A nanobody against O-acetyl-ADP-ribose deacetylase

We begin with a nanobody that lays its CDR3 loop along a strand of its target, an O-acetyl-ADP-ribose deacetylase from the Klebsiella/Raoultella group. All the structures and binding effects we discuss are computed, and none is measured.

The target, possibly one domain of the protein: MGRSGTAAIARRLKLLADAYKNSLQLAAANSYRSIAFPAISTGVYGYPKQAAAEIAVRTVNAFLTRYNPLERVCFVCFDAETAEIYHRLLQAQ

The starting binder: QVQLVESGGGLVQPGGSLRLSCAASGFTFRRKRMSWVRQAPGEGFEWVSSITPDGRTKDGDSAKGRFTTSRDDAKNTLYLQMSNLQPEDTGVYYCATGYRYGRIFLMSSWGQGTQVTVSS

The two are predicted to dock like this:
């Protein structure tokens, strides 16, 4: 039970990181200058909000340190708790 | 509490025009970057435009040349003048504000949106 739950969370977090990477790569390959991501996808509901936000910010930052045409990546937050989590993570950089 | 209320959406024929408004309260509007974002059914969010406190605008790929973003700080209101609308512009248009971290934008406050439908 606990091991299965922990392994499932880790797998979903890796899938989340890959989804961000793939979306960013696709946008850059098609010469899009901006892309927006919802920040509440953790609500369906195997992701801890903090861990999901850490993955999102880390993945986007890593992508943006490399060559690419993206000028803007937007995180769209629909609640104050999620917004505060992202705000703190982004300020720490 | 931040409140953002969009209005001005509706049904319009291709080639038509609409002016969207966003009434803001609960924060110092004149000091905040404001944005328009839209979402078509079943699709992701698309950034439409942003305007800085001093009135400088940047337009997203789809809006360039057709949409004009402006603000009236005395009325705490953000505007989007849309012209030459096409079916691809159909969607819910949201007024948003938040924070900028280099190339990352955190849109932390949103309105409920106003529906724009372009159809003949």
């Amino acid at each position: 039970m606990g091991r299965s739950g922990t392994a499932a969370i880790a797998r979903r977090l890796k899938l989340l990181a890959d989804a961000y990477k793939n979306s960013l790569q696709l946008a850059a390959a098609n010469s899009y200058r901006s892309i927006a991501f919802p920040a509440i996808s953790t609500g369906v509901y195997g992701y801890p909000k903090q861990a999901a936000a850490e993955i999102a910010v880390r993945t986007v930052n890593a992508f943006l340190t490399r060559y690419n045409p993206l000028e803007r990546v937007c995180f769209v937050c629909f609640d104050a708790e999620t917004a505060e989590i992202y705000h703190r993570l982004l300020q720490a950089q | 509490q931040v409140q953002l209320v969009e209005s001005g959406g509706g049904l319009v024929q291709p080639g038509g025009s609409l002016r969207l408004s966003c009434a803001a309260s609960g924060f110092t509007f004149r000091r905040k970057r404001m944005s328009w974002v839209r979402q078509a059914p079943g699709e992701g969010f698309e950034w439409v435009s942003s305007i800085t406190p001093d009135g400088r605008t940047k337009d997203g790929d789809s809006a360039k040349g057709r949409f004009t973003t402006s603000r009236d700080d005395a009325k705490n209101t953000l505007y989007l003048q849309m012209s030459n609308l096409q079916p691809e512009d159909t969607g819910v248009y949201y007024c948003a504000t938040g924070y900028r971290y280099g190339r990352i934008f955190l849109m932390s406050s949103w309105g409920q949106g106003t529906q724009v439908t372009v159809s003949s």

Numbering runs sequentially along each chain, without an antibody scheme. Binder residues Arg103, Phe105 and Met107 make backbone hydrogen bonds to target Val73, Phe75 and Cys77. Between them, binder Ile104 and Leu106 reach the target's helices, while framework residues Phe45 and Trp110 cover target Val76 and Phe78. This design is the current lead. Throughout, mutated residues belong to the binder, and the partners they touch belong to the target.

1. Our first candidate is R103H/S108D. Arg103 rests on Leu64 and Glu71 and hydrogen bonds to the backbone of Leu64 and Leu70, while Ser108 only grazes Cys77 and Ala83. Predicted binding is about unchanged. His103 bonds to the Glu71 backbone instead, Asp108 bonds to His87, and binder Ile104 loses target Leu64. The new contacts may offset the lost ones.

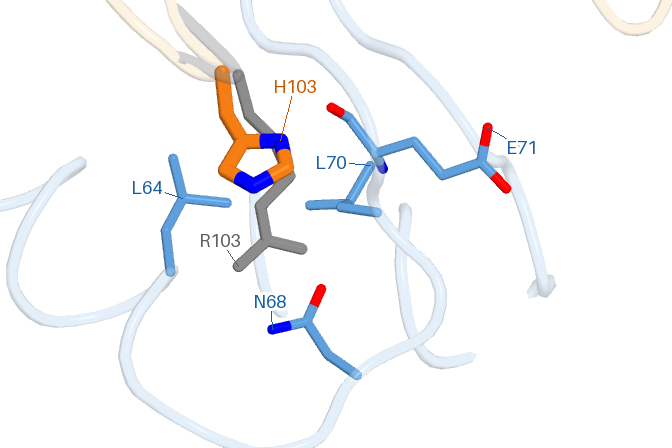
R103H near target Leu64, Leu70 and Glu71, with the old side chain gray, the new one orange and target residues blue. Throughout, dashed lines are the polar contacts of just the one model drawn; some don't hold up in repeat predictions, and the text doesn't count them.

2. Y101F/R103L changes that arginine again, along with Tyr101, which hydrogen bonds to His87 and lies against Leu90 and Gln91. The candidate ties with the current lead by the score. Phe101 touches all three of those partners, and Leu103 keeps Leu64, Glu71 and the backbone pairing. The side-chain hydrogen bonds are gone, so they appear dispensable while the packing survives.

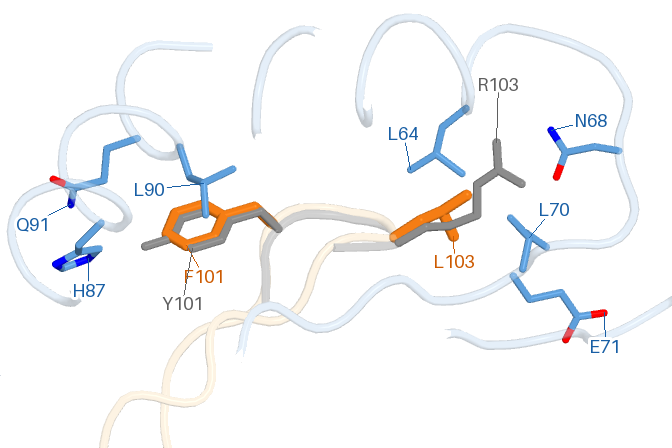
Y101F/R103L with target Leu64, Glu71, His87, Leu90 and Gln91.

3. Next comes Y99Q/L106M, where Tyr99 touches His87 and Leu106 sits against Tyr86, His87 and Leu90. The computed effect is neutral. Gln99 finds no lasting partner, and Met106 trades Tyr86 for Cys77 and Ala83. This patch seems to accept another flexible hydrophobic side chain.

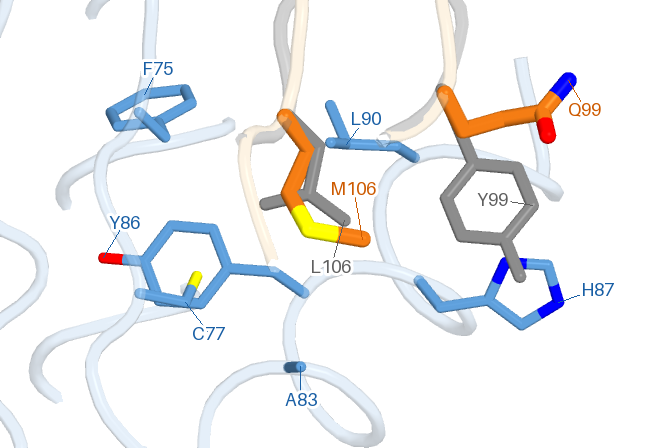
Y99Q/L106M among target Cys77, Ala83, Tyr86, His87 and Leu90.

4. F105I/M107Y alters the paired strand, where Phe105 lies over Arg72 and Cys74, and Met107 over Cys74 and Val76. The prediction hardly moves. Both replacements keep the same partners and backbone bonds, suggesting that these positions allow some variety in shape.

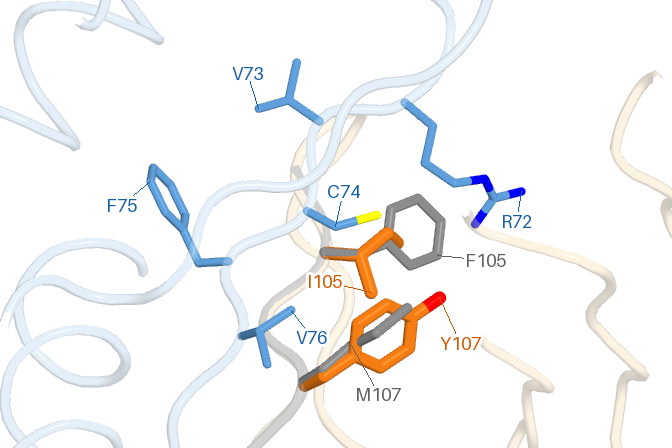
F105I/M107Y along the target strand from Arg72 to Val76.

5. With I104E/L106R we turn to the helix-facing side. Ile104 nestles among Val60, Leu64, Phe75 and Leu90, and Leu106 adjoins it at Tyr86, His87 and Leu90. The result is a large predicted loss. The binder can no longer be placed reliably, so we have no new contacts to read. Burying charges in a hydrophobic surface is the likely cost, though we cannot divide it between the mutations.

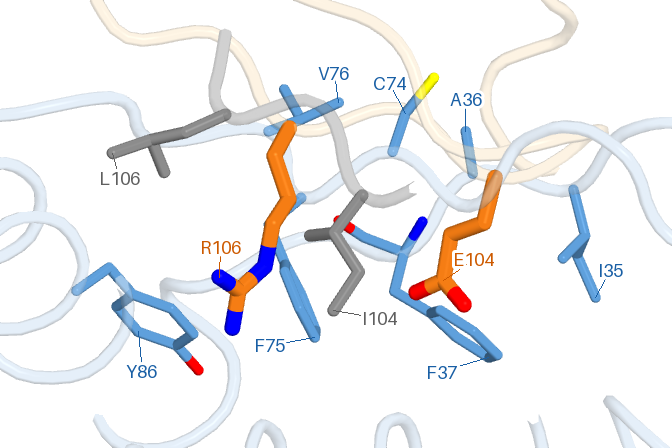
I104E/L106R laid onto the earlier design's pose, with target Ile35 to Phe37, Cys74 to Val76 and Tyr86.

6. Y101G/S108N removes the ring that meets His87, Leu90 and Gln91, and enlarges the serine near Cys77 and Ala83. We see no clear predicted gain or loss. Gly101 only brushes the target, and Asn108 settles on Ala83. Binder Leu106 exchanges target Leu90 for Ala83, and binder Ile104 loses Leu64. The ring appears nonessential, although the Ala83 contacts may be compensating.

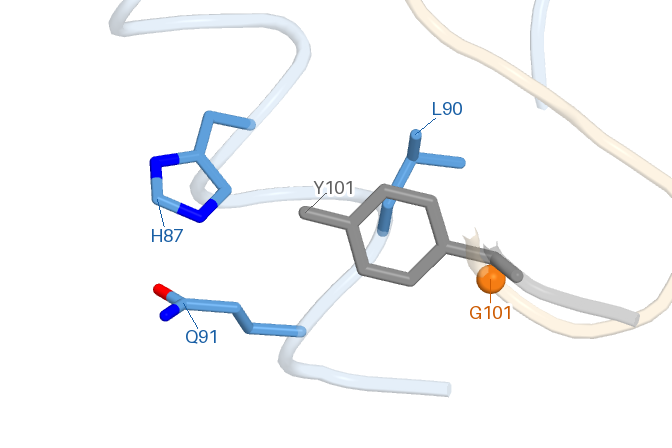
Y101G beside target His87, Leu90 and Gln91.

7. Now consider Y99K/R100L. Tyr99 leans on His87, whereas Arg100 has no consistent partner. This pair is computed to be favorable and becomes the current lead. Lys99 scarcely reaches His87, but Leu100 now lies against Arg72. Replacing a positive charge near that arginine with a nonpolar contact plausibly helps, although neither mutation is tested alone.

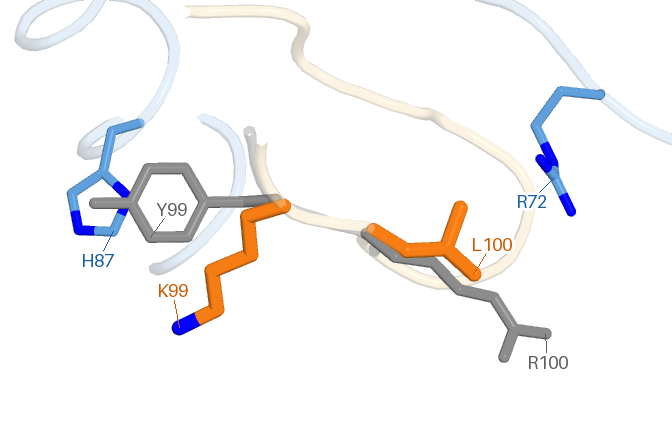
Y99K/R100L with target Arg72 and His87.

8. S50R/K99V replaces two residues in faint contact, Ser50 with Arg72 and Lys99 with His87. The candidate is inferior by the score. Val99 rests on His87, but Arg50 gains no stable partner. Binder Trp47 loses target Ser34, binder Asp59 loses its backbone bond to target Arg33, and binder Lys58 is no longer near Arg72. A bulky positive residue facing Arg72 may push this flank away.

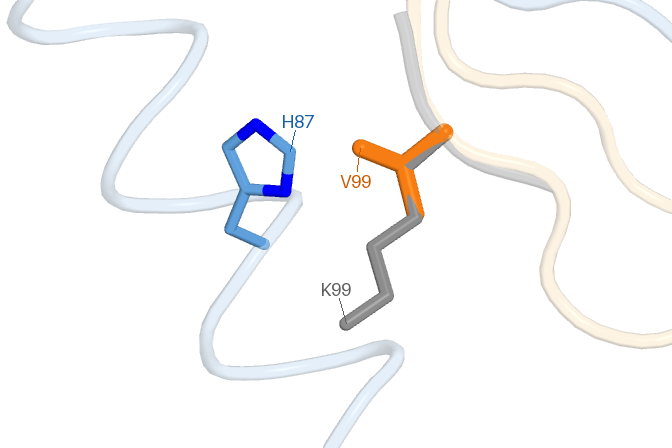
K99V next to target His87.

9. In the current lead, Lys58 forms a salt bridge with Glu71 but also sits near the positive Arg72, and Leu106 touches Cys77, Tyr86, His87 and Leu90. K58S/L106V shortens both, and predicted binding stays level. Ser58 just grazes Arg72, Val106 keeps only Tyr86 and His87, and binder Tyr101 adds packing against His87. Relief from repulsion may balance the lost contacts.

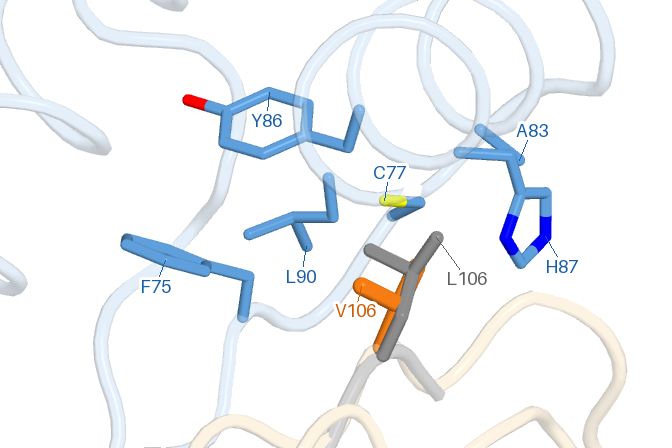
L106V amid target Cys77, Tyr86, His87 and Leu90.

10. R103N/I104M changes the arginine bonded to the Leu64 and Leu70 backbone, and the isoleucine in the Val60, Leu64, Phe75 and Leu90 pocket. It is computed to be unfavorable. Asn103 keeps Glu71 and the strand pairing, and Met104 keeps most of the pocket, but neither touches Leu64. Since earlier candidates tolerate histidine or leucine at 103, suspicion falls on methionine's fit, without clearing asparagine.

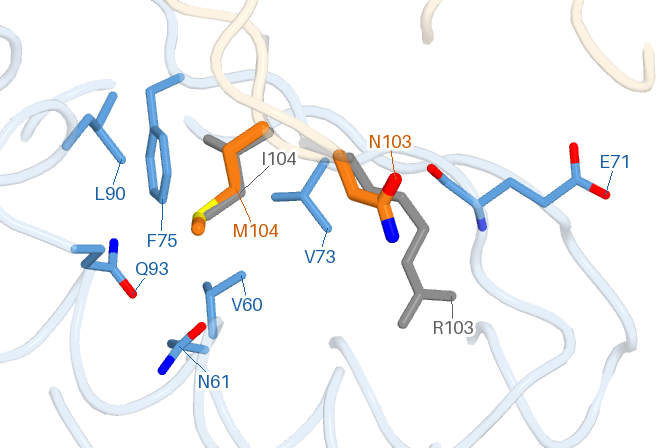
R103N/I104M with target Val60, Glu71, Val73, Phe75 and Leu90.

11. Y101E/F105T exchanges two aromatic residues: Tyr101, at His87, Leu90 and Gln91, and Phe105, on Cys74. A large predicted loss follows. Glu101 retains only Leu90. Thr105 keeps Cys74 and the backbone pairing and adds a hydrogen bond to Arg72, while binder Leu100 loses that arginine. Each ring has been replaced before without penalty, so the trouble may be the charge or polarity introduced here.

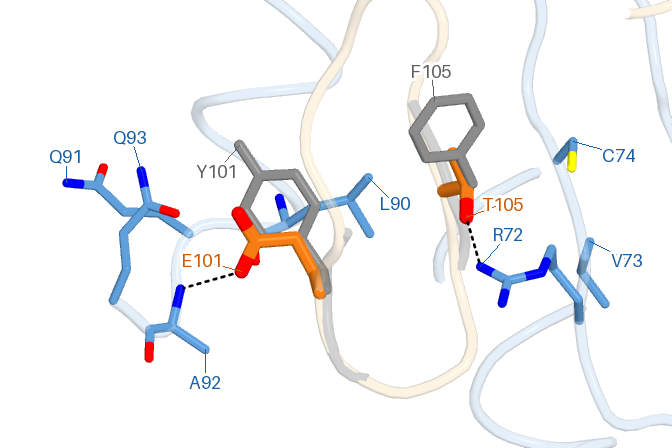
Y101E/F105T near target Arg72, Cys74, Leu90 and Gln91.

12. K58E/M107I reverses the charge beside Glu71 and Arg72, and replaces the methionine lying on Val76. This gives a predicted gain, and both mutations join the current lead. Glu58 forms a salt bridge with Arg72, while Ile107 keeps methionine's contacts. Turning repulsion into attraction is the likeliest explanation, though isoleucine's preference for strands could contribute.

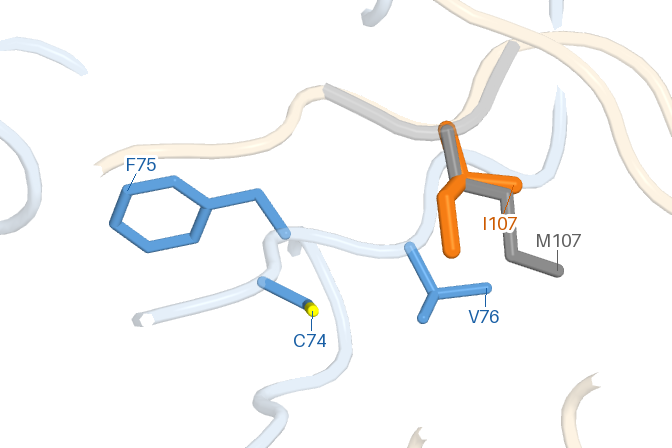
M107I against target Cys74, Phe75 and Val76.

13. R103L/I104W revisits the arginine at Leu64, Leu70 and Glu71, and its neighbor in the hydrophobic pocket. By the score, it is inferior to the current lead. Leu103 lacks arginine's side-chain hydrogen bonds. Trp104 loses Leu64 but adds Val57, Tyr86 and a hydrogen bond to Asn61, and binder Gly102 bonds to Arg72 through its backbone. R103L is tolerated in candidate 2, so tryptophan may be too bulky despite its wider reach.

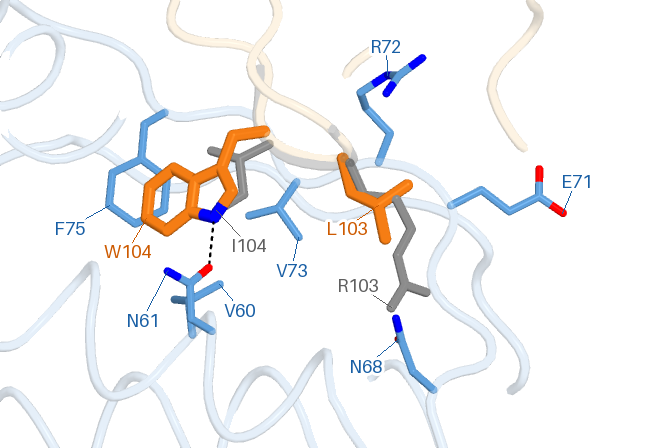
R103L/I104W with target Val60, Asn61, Glu71 and Phe75.

14. In I107L/S108D, the outgoing isoleucine touches Val76 and the serine skims Cys77 and Ala83. The computation finds little difference. Leu107 holds the backbone pairing but loses Val76, Asp108 hydrogen bonds to His87, and binder Leu106 gains Phe75. These changes may simply cancel.

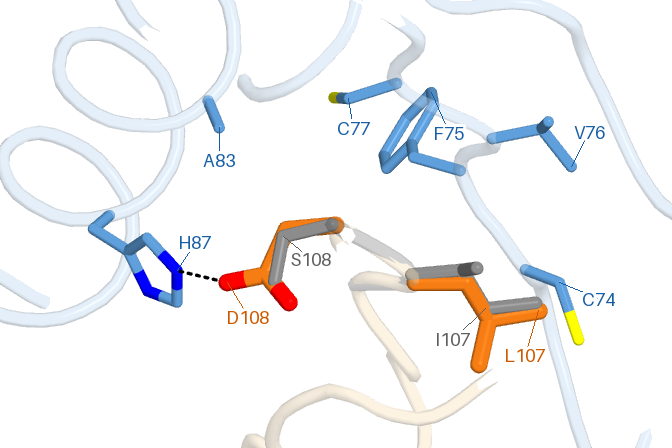
I107L/S108D beside target Val76, Cys77, Ala83 and His87.

15. E58S/L100I alters two partners of Arg72, the glutamate that pairs with its charge and the leucine that lies against it. The pair is computed to be strongly unfavorable. Ser58 has no lasting contact, while Ile100 still touches Arg72. New contacts from binder Lys99 to His87 and binder Gly102 to Arg72 do not rescue it. The missing salt bridge probably matters, but serine at 58 is tolerated in candidate 9, so isoleucine's shape may add to the loss.

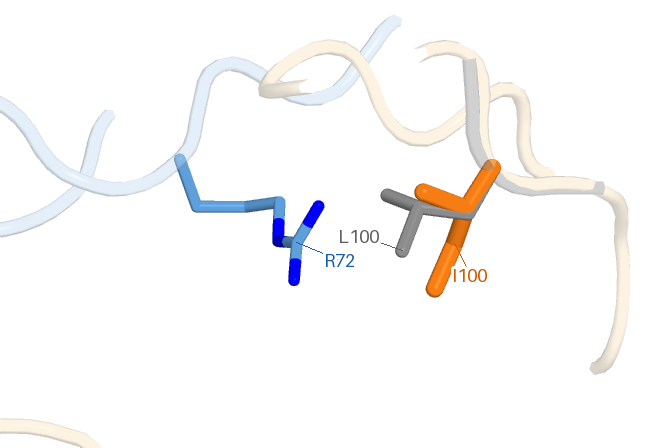
L100I alongside target Arg72.

16. F105L/S108T replaces the ring over Arg72 and Cys74, and adds a methyl group to the serine near Cys77 and Ala83. This candidate is superior by the score and becomes the current lead. Leu105 preserves the ring's contacts and the backbone bonds, while Thr108 fits against Ala83 and His87. That added packing is a plausible cause, though leucine may also fit better.

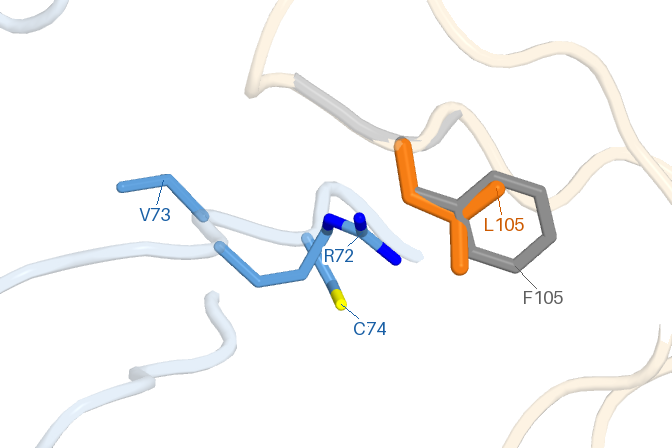
F105L over target Arg72, Val73 and Cys74.

The best design overall is therefore candidate 16, which carries K58E/Y99K/R100L/F105L/M107I/S108T. It shows a large predicted gain over the start, and its interface is modelled with confidence.

Its sequence: QVQLVESGGGLVQPGGSLRLSCAASGFTFRRKRMSWVRQAPGEGFEWVSSITPDGRTEDGDSAKGRFTTSRDDAKNTLYLQMSNLQPEDTGVYYCATGKLYGRILLITSWGQGTQVTVSS

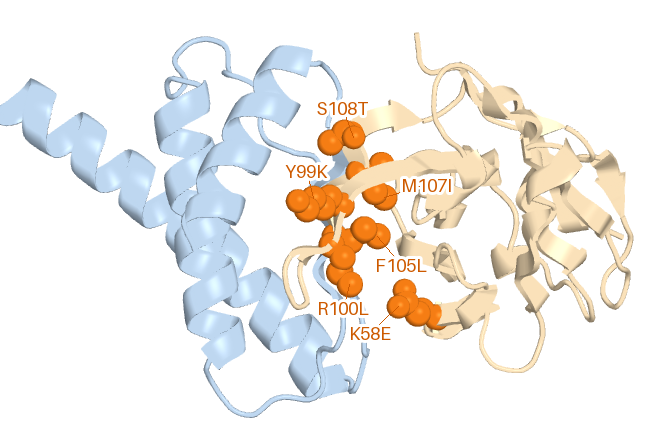
The whole final complex, with the target pale blue, the binder pale orange and side chains that differ from the start as orange spheres.

So what does this target want? The predictions favor a CDR3 that pairs with target Val73, Phe75 and Cys77 through the backbone of binder positions 103, 105 and 107, with framework aromatics covering target Val76 and Phe78. They favor isoleucine at binder 104 for the hydrophobic pocket, and a moderately sized nonpolar residue at 106, where leucine, methionine and valine all appear acceptable. The best combination has leucine at 105, isoleucine at 107 and threonine at 108, while 101 and 103 allow some variety. Around target Arg72, they favor glutamate at binder 58 and leucine at 100.

The predictions argue against charges at binder 104 and 106, longer or bulkier residues at 104, an acidic 101 combined with a polar 105, and extra positive charge facing target Arg72. Because the mutations come in pairs, each single-position preference remains an inference.